# Side chains at a minibinder's interface with a DUF952 protein

The starting design was a 65-residue minibinder with three helices, set against a DUF952 domain-containing protein from Psychrilyobacter.

Target sequence: MIFHIVDKDYWLSQVSSGEYLTSCLDSEGFIHCSDLHKVTHVANQIYKGVKNLILLCIDEDKVHAEVKWEDLYNLNYDYPHIYGVLNIEAVISIHEFEPNEKGCFSIPNDLI

Starting binder: SEEAAYRLLRRAARNPRLYSEAARRAARRAKRLGLEEELERVFRRVARREGNPDLFFFGQKLLSQ

The two are predicted to dock like this:
């Protein structure tokens, strides 16, 4: 199971086409994802206080594009990267991902 | 500038042997000028815009040196 954080309105604008892509796919050639262990760290570092986010739960075995677990930036942790557009069928659940009063994120209760 | 910081950060991240010294020198200059928090805010905006959190974490790593 891999996870992707995205703006809700952006996601809704993309799903009508049946595929999902990001600016990172255009610039780096991949869509950045996280495992469950790191997803809140990522959110708290770069999305703190940001509202209207969703968390996509992705079954990497259903992803049509290649999924690579790699550390391109010497961060001492391998993150899953999707090297192509994300086919929507690989998204098995979607969760609202809202910060608390301090702007911090935790794993959604309906995911546990 | 914000675009210049983004381009340097991205080049250094993709080609660390070629651009690491330039990126470290820019980070040291930012520290001397007291601009660490401003540059970190730029890294965060870039990471959000690109959907690539690793650019932010790499930028933090440079500033911590």
């Amino acid at each position: 199971m891999i996870f992707h954080i995205v703006d809700k309105d952006y996601w809704l604008s993309q799903v009508s086409s049946g595929e999902y892509l990001t600016s990172c796919l255009d610039s780096e050639g991949f869509i950045h994802c996280s495992d469950l262990h790191k997803v809140t760290h990522v959110a708290n570092q770069i999305y703190k206080g940001v509202k209207n986010l969703i968390l996509l739960c992705i079954d990497e075995d259903k992803v049509h594009a290649e999924v690579k677990w790699e550390d391109l930036y010497n961060l001492n942790y391998d993150y899953p990267h999707i090297y192509g557009v994300l086919n929507i069928e690989a998204v098995i659940s979607i969760h609202e991902f809202e910060p608390n009063e301090k702007g911090c994120f935790s794993i959604p209760n309906d995911l546990i | 500038s914000e675009e210049a910081a983004y381009r340097l950060l991205r080049r250094a991240a993709r080609n660390p042997r070629l651009y690491s010294e330039a990126a470290r020198r820019a980070a040291r200059r930012a520290k001397r000028l007291g601009l660490e928090e401003e540059l970190e805010r730029v890294f965060r905006r870039v990471a959000r815009r690109e959907g690539n959190p690793d650019l932010f974490f790499f930028g933090q790593k440079l500033l911590s040196q």

Binder helix 3 made most of the contacts, with P53, F56 and F57 against the target helix bearing H41, V42, Q45 and I46, and D54, L55 and F58 against the target's loop residue Y73. Helix 2 also met target I46, while helix 1 formed salt bridges to target E28.

All structures and changes in binding described here were computed, and none was measured in a lab. Each variant was built on the incumbent, the best design so far, and compared with it.

## Around the target's H41 to I46 helix

The first variant changed A to E at position 47 and R to K at position 49, both in binder helix 2. A47 had rested on target I46, and R49 had grazed target S23. Predicted binding was far weaker, and no reliable pose emerged. A carboxylate may have been a poor neighbor for isoleucine, though the edits were not separated.

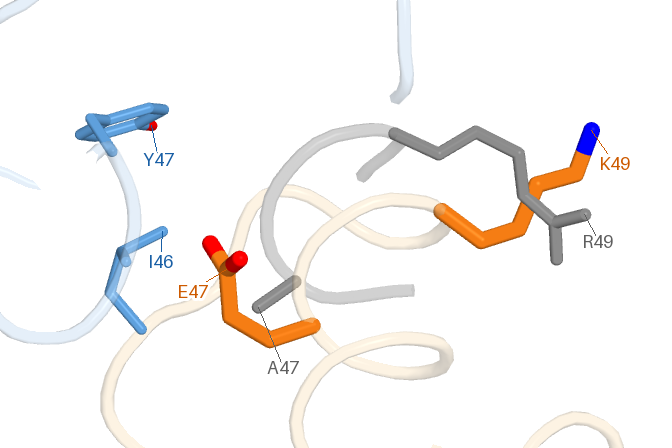
A to E at 47 and R to K at 49 near target I46 and Y47, with old side chains gray, new ones orange and target residues blue. These views use one predicted model apiece and draw its polar contacts as dashes; the text counts only contacts that most of the models share.

In helix 3 came F to S at position 56 and F to Y at position 57. Both rings had touched target Q45, with F56 also on target I46 and F57 on target H41, V42 and L75. The pair was predicted to impair binding. The pose was uncertain, but lost nonpolar surface was one plausible cause.

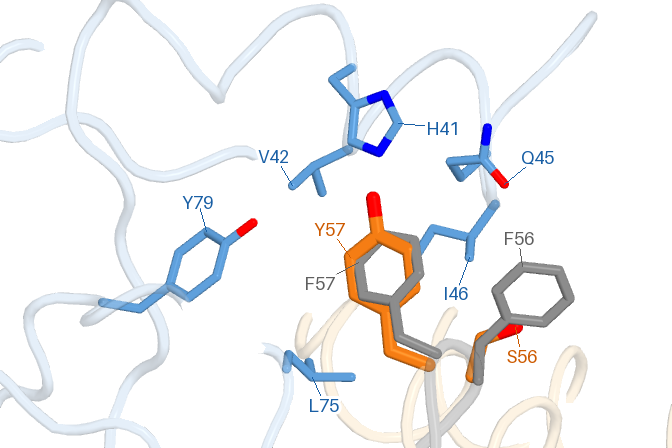
F to S at 56 and F to Y at 57, with target Q45, I46 and L75.

Next were R to E at position 14, P to I at position 53 and F to Y at position 56. R14 had paired with target E28, P53 had sat against target H32, V42 and I46, and F56 against target Q45 and I46. Predicted binding barely moved. Binder E14 left the interface, I53 additionally reached target Y79, and Y56 kept the old ring's contacts. The salt bridge appeared dispensable, unless gains elsewhere masked its loss.

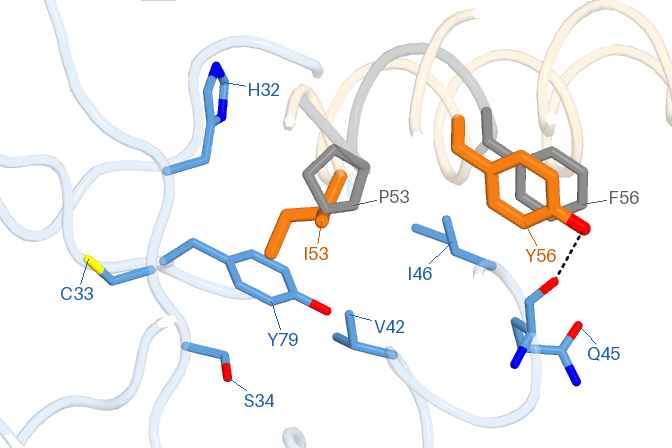
P to I at 53 and F to Y at 56, with target H32, V42, I46 and Y79.

A lone edit, P to A at position 53, trimmed the residue lying on target H32, V42 and I46. It was computed to be neutral. Alanine gave up H32 but held the other two, suggesting that a small nonpolar group sufficed.

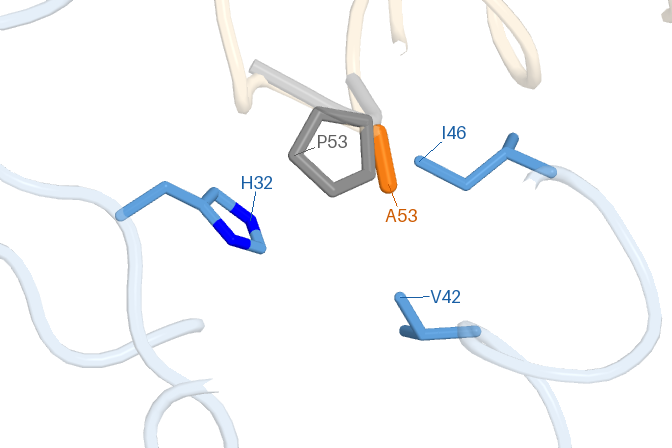
P to A at 53, with target H32, V42 and I46.

Another variant combined R to K at position 14, F to H at position 57 and K to E at position 61. These residues had supplied the salt bridge to target E28, the packing around target V42 and L75, and a hydrogen bond to the backbone of target N74. The set was predicted to diminish binding and gave no dependable pose. Histidine is more polar than phenylalanine, and glutamate cannot donate a hydrogen bond to a carbonyl, so either could have contributed.

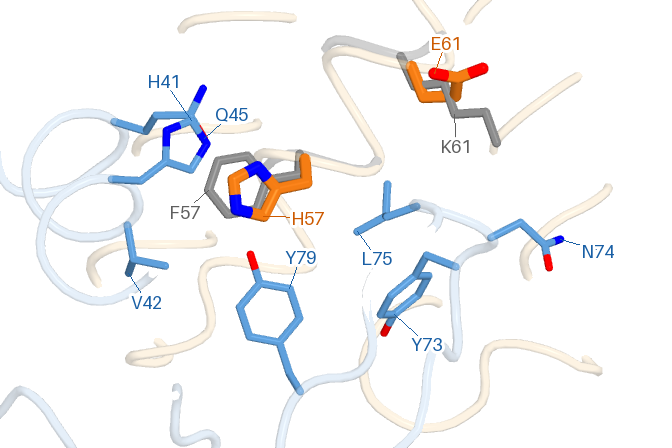
F to H at 57 and K to E at 61, with target V42, N74 and L75.

The edits R to A at position 14, R to M at position 48 and D to N at position 54 followed. R14 had paired with target E28, R48 had lain on target I46 and Y47 while bonding to the I46 backbone, and D54 had hydrogen-bonded to target H32. Predicted binding was essentially unchanged. Those polar links vanished, but binder M48 and N54 preserved the old packing, which may have mattered more.

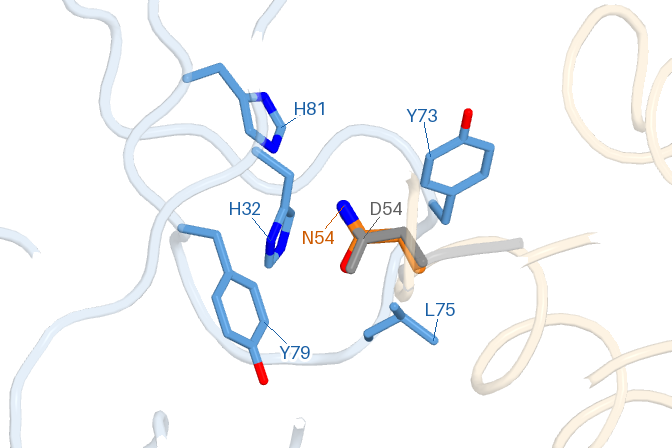
D to N at 54, with target H32, Y73 and L75.

Two charges were then reversed, R to E at position 48 and K to E at position 61, where the old side chains had bonded to the backbones of target I46 and N74. Predicted binding was weaker, with no trustworthy pose. Since methionine had been tolerated at 48, the trouble there, if any, was more likely the added acid than the lost bond.

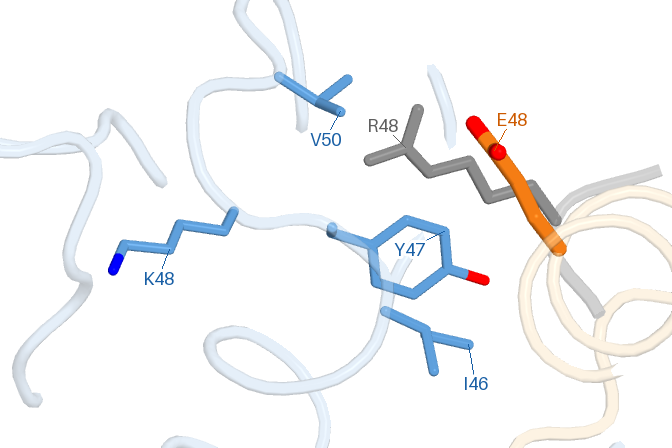
R to E at 48, with target I46, Y47 and K48.

R to Y at position 48 came with P to E at position 53 and Q to S at position 60. R48 and P53 had both leaned on target I46, while Q60 had only brushed target Q45. The combination was computed to be unfavorable, and its placement was unclear. Burying a charge where proline, alanine and isoleucine had fitted could have been costly.

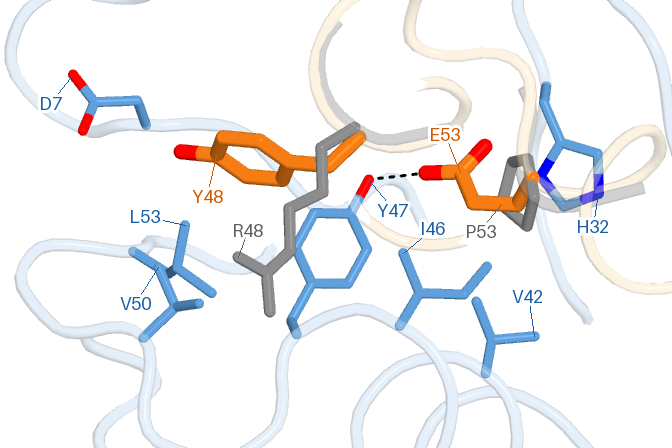
R to Y at 48 and P to E at 53, with target H32, V42, I46 and Y47.

## Between target H32 and the Y73 loop

The start of helix 3 received P to R at position 53, D to F at position 54 and L to Y at position 55. P53 and D54 had met target H32, and D54 and L55 had lain on target Y73. Predicted binding fell sharply, and no convincing pose remained. Enlarging three adjacent residues probably crowded this surface.

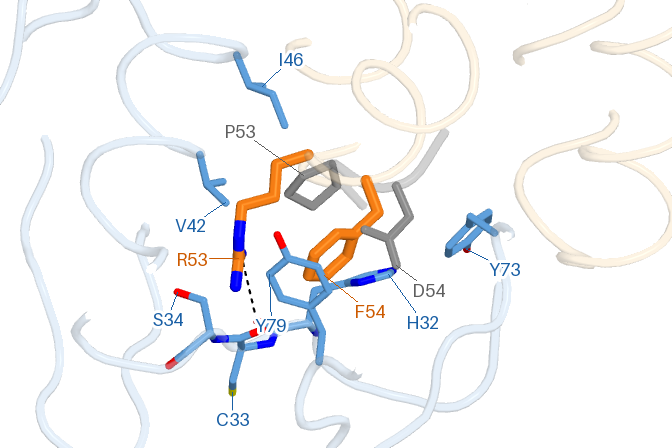
P to R at 53 and D to F at 54, with target H32, I46 and Y73.

Further along came L to F at position 55, F to A at position 56 and F to L at position 57. L55 had touched target Y73, and the phenylalanines had covered the target helix around Q45. These edits were predicted to impair binding, leaving the pose unresolved. As with serine earlier, shrinking position 56 was a suspect, though never tested alone.

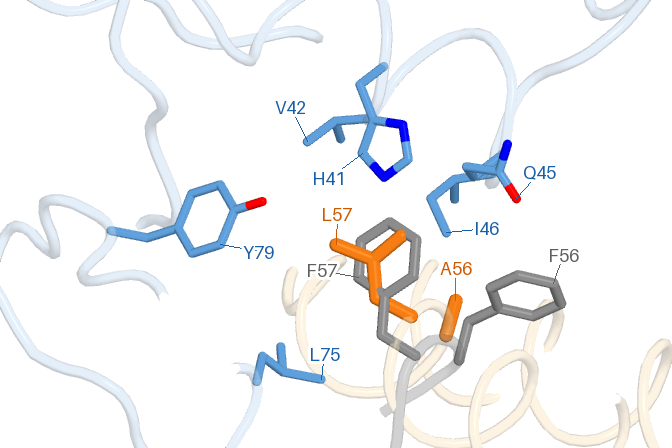
F to A at 56 and F to L at 57, with target V42, Q45, I46 and L75.

## The binder's loop and helix 3

In the loop before helix 3, G to D at position 51 added a side chain where glycine had scarcely met target C24 and H32. This was predicted to boost binding, and the variant became the incumbent. Binder D51 hydrogen-bonded to target T22, and N52 settled on target F30, although R14 lost its salt bridge. The new polar contact was a likely source of the gain.

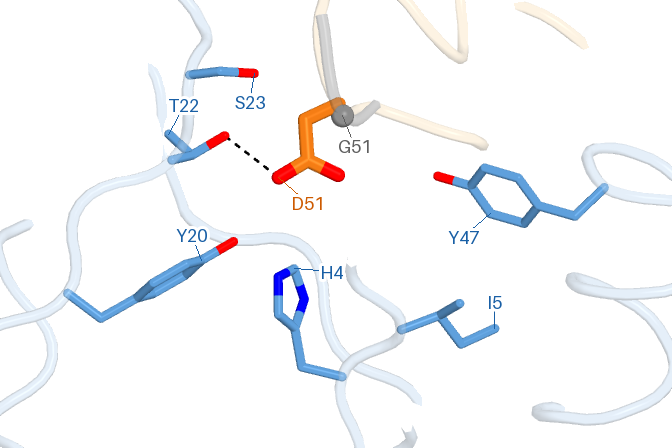
G to D at 51, with target Y20, T22 and S23.

Q to H at position 60 altered a residue at the very edge of target Q45. Predicted binding was weaker. The histidine made no lasting contact, and so small a loss did not explain the result.

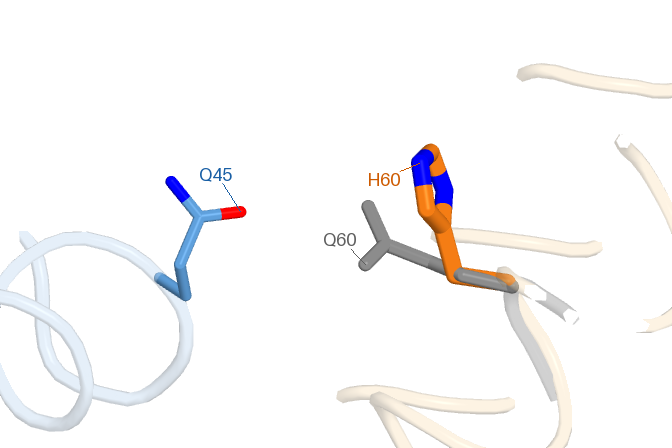
Q to H at 60, with target Q45.

The next variant carried D to H at position 51, D to L at position 54 and K to D at position 61. The old residues had hydrogen-bonded to target T22, H32 and N74, respectively. The trio was computed to be unfavorable. All those bonds disappeared, although binder L54 spread onto target H32 and Y79. The extra packing apparently did not make up for their combined loss.

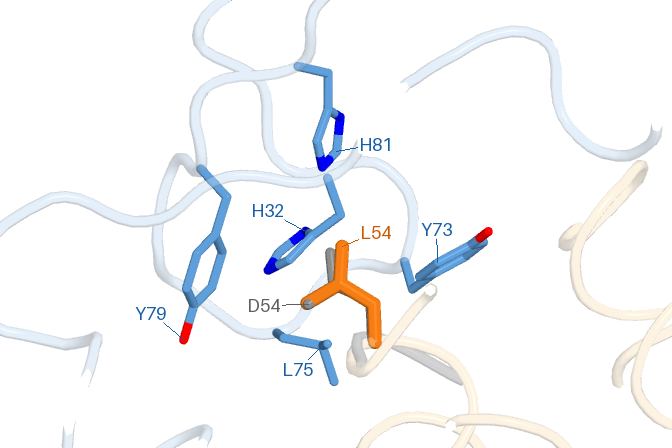
D to L at 54, with target H32, Y73, L75 and Y79.

D to G at position 51 was joined by N to D at position 52 and K to R at position 61. D51 had bonded to target T22, N52 had met target F30 and Y73, and K61 had reached the target N74 backbone. Predicted binding was much weaker. Binder D52 and R61 retained their predecessors' contacts, while G51 lost target T22. Undoing the earlier gain probably contributed, but the contacts did not account for the size of the drop.

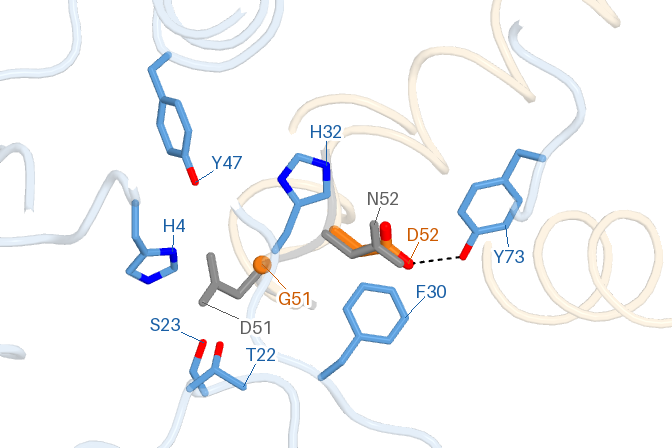
D to G at 51 and N to D at 52, with target T22, F30 and Y73.

A to K at position 13, in helix 1, was paired with Q to N at position 60. A13 had rested on target Y73, and Q60 had skimmed target Q45. The pair was predicted to improve binding and joined D51 in the incumbent. Neither new side chain made much contact, but binder P16 and Y19 now lay on target L72 and Y73, respectively. A repositioning of helix 1 may have brought the benefit.

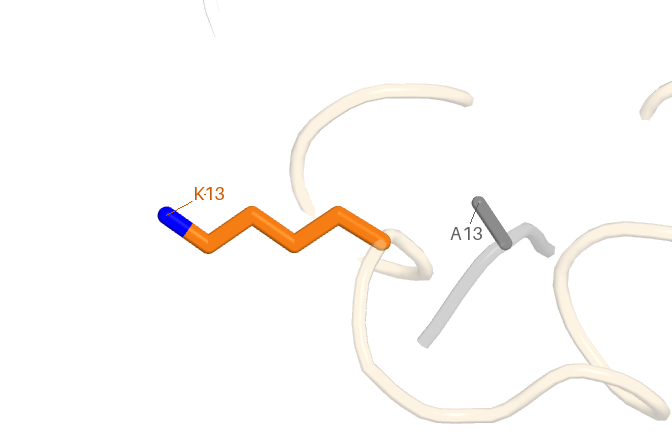
A to K at 13, with the old binder laid onto the new pose and no target residue near enough to draw.

Then came N to D at position 52, D to E at position 54 and F to L at position 57. N52 had touched target F30, D54 had bonded to target H32, and F57 had spanned target H41, V42, Q45 and L75. Predicted binding held about level. Binder D52 stayed on F30, E54 added a hydrogen bond to target H81, and L57 let go of H41 and V42. Gain and loss may have canceled.

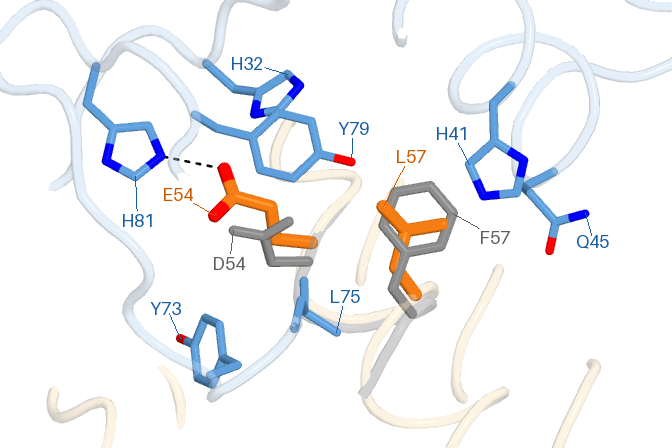
D to E at 54 and F to L at 57, with target H32, H41, H81 and L75.

L to I at position 55 changed only the branching of a side chain lying on target Y73. It was predicted to diminish binding. Isoleucine hardly reached the ring, and binder N52 slipped off target F30. Leucine's shape, beyond its hydrophobicity, seemed to matter.

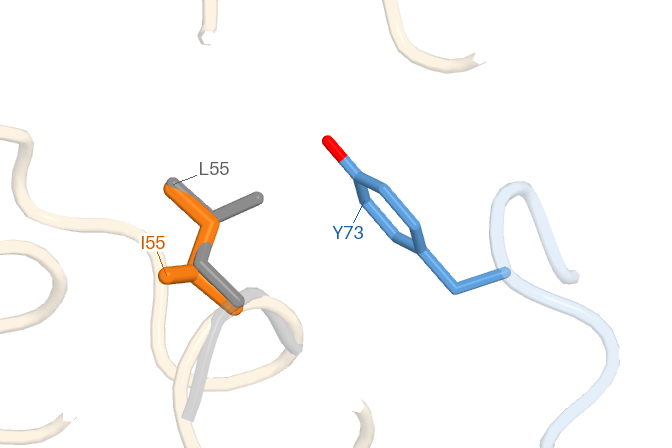
L to I at 55, with target Y73.

## Helix 1 and the surface around target E28

P to V at position 16 came with L to E at position 33 and E to K at position 50. P16 had lain on target L72 and Y73, L33 had been away from the interface, and E50 by now barely reached target C24. Predicted binding was stronger, so all three edits were kept. Binder V16 retained proline's contacts, E33 stayed clear, and K50 formed a salt bridge with target E28. Binder L8 also gained target G29 and Y83, and L9 gained target K68. Better charge pairing and closer helix packing were both plausible reasons.

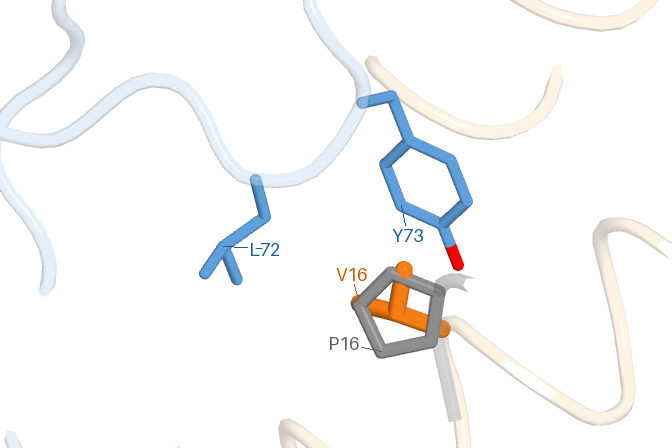
P to V at 16, with target L72 and Y73.

A further variant brought A to R at position 5, R to L at position 11 and D to H at position 51. A5 had grazed target Y83, R11 had lain on target S27 and G29, and D51 had drifted from target T22 to faint contacts including target H32. The set was computed to be favorable and became the incumbent. Binder R5 paired with target E66, L11 covered target D26, E28 and G29, H51 met target C24, and N52 bonded to target E28. Histidine at 51 had also appeared in an unfavorable variant, so its value perhaps depended on the pose and accompanying edits.

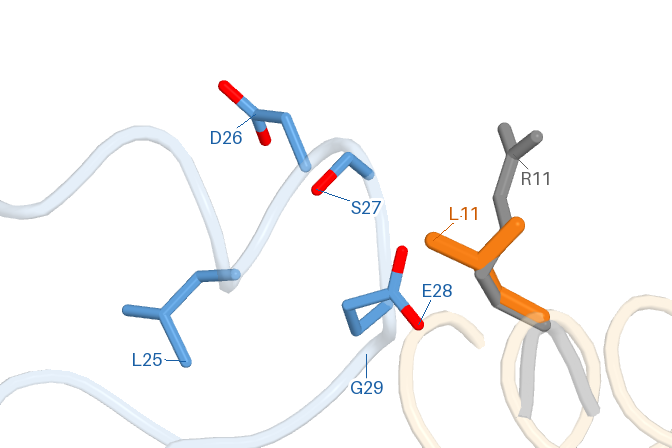
R to L at 11, with target D26, E28 and G29.

## What the target wants from a binder

That last incumbent was the best design overall, with a confidently modelled interface and far stronger predicted binding than the start. It carried R5, L11, K13, V16, E33, K50, H51 and N60.

Final binder: SEEARYRLLRLAKRNVRLYSEAARRAARRAKREGLEEELERVFRRVARRKHNPDLFFFGNKLLSQ

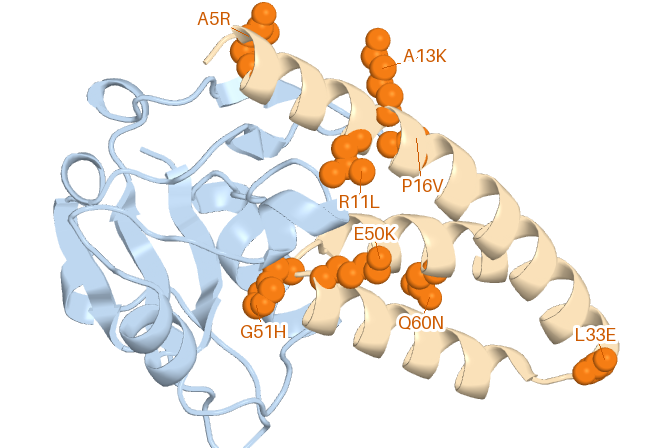
The final complex, with the target pale blue, the binder pale orange and side chains that differ from the start as orange spheres.

The predictions favored keeping helix 3 as the core: a nonpolar residue at binder position 53 against target V42 and I46, leucine at 55 on target Y73, and an aromatic ring at 56. F57 and F58 completed that surface, although leucine at 57 was tolerated in one combination. Position 54 accepted D, N or E beside target H32, and position 48 accepted a long, flexible R or M over target I46 and Y47.

The predicted gains came around this core. They accompanied a side chain on the loop at binder position 51, positive charges at 5 and 50 facing target E66 and E28, and nonpolar helix 1 residues at 8, 11 and 16 against target G29, Y83, L72 and Y73.

The predictions argued against isoleucine at binder position 55 and histidine at 60, each tested alone. Evidence from combined edits also discouraged acids at 47 and 48, charge at 53, large hydrophobic groups at 54, small residues at 56, and replacing K61, whose side chain bonded to the backbone of target N74.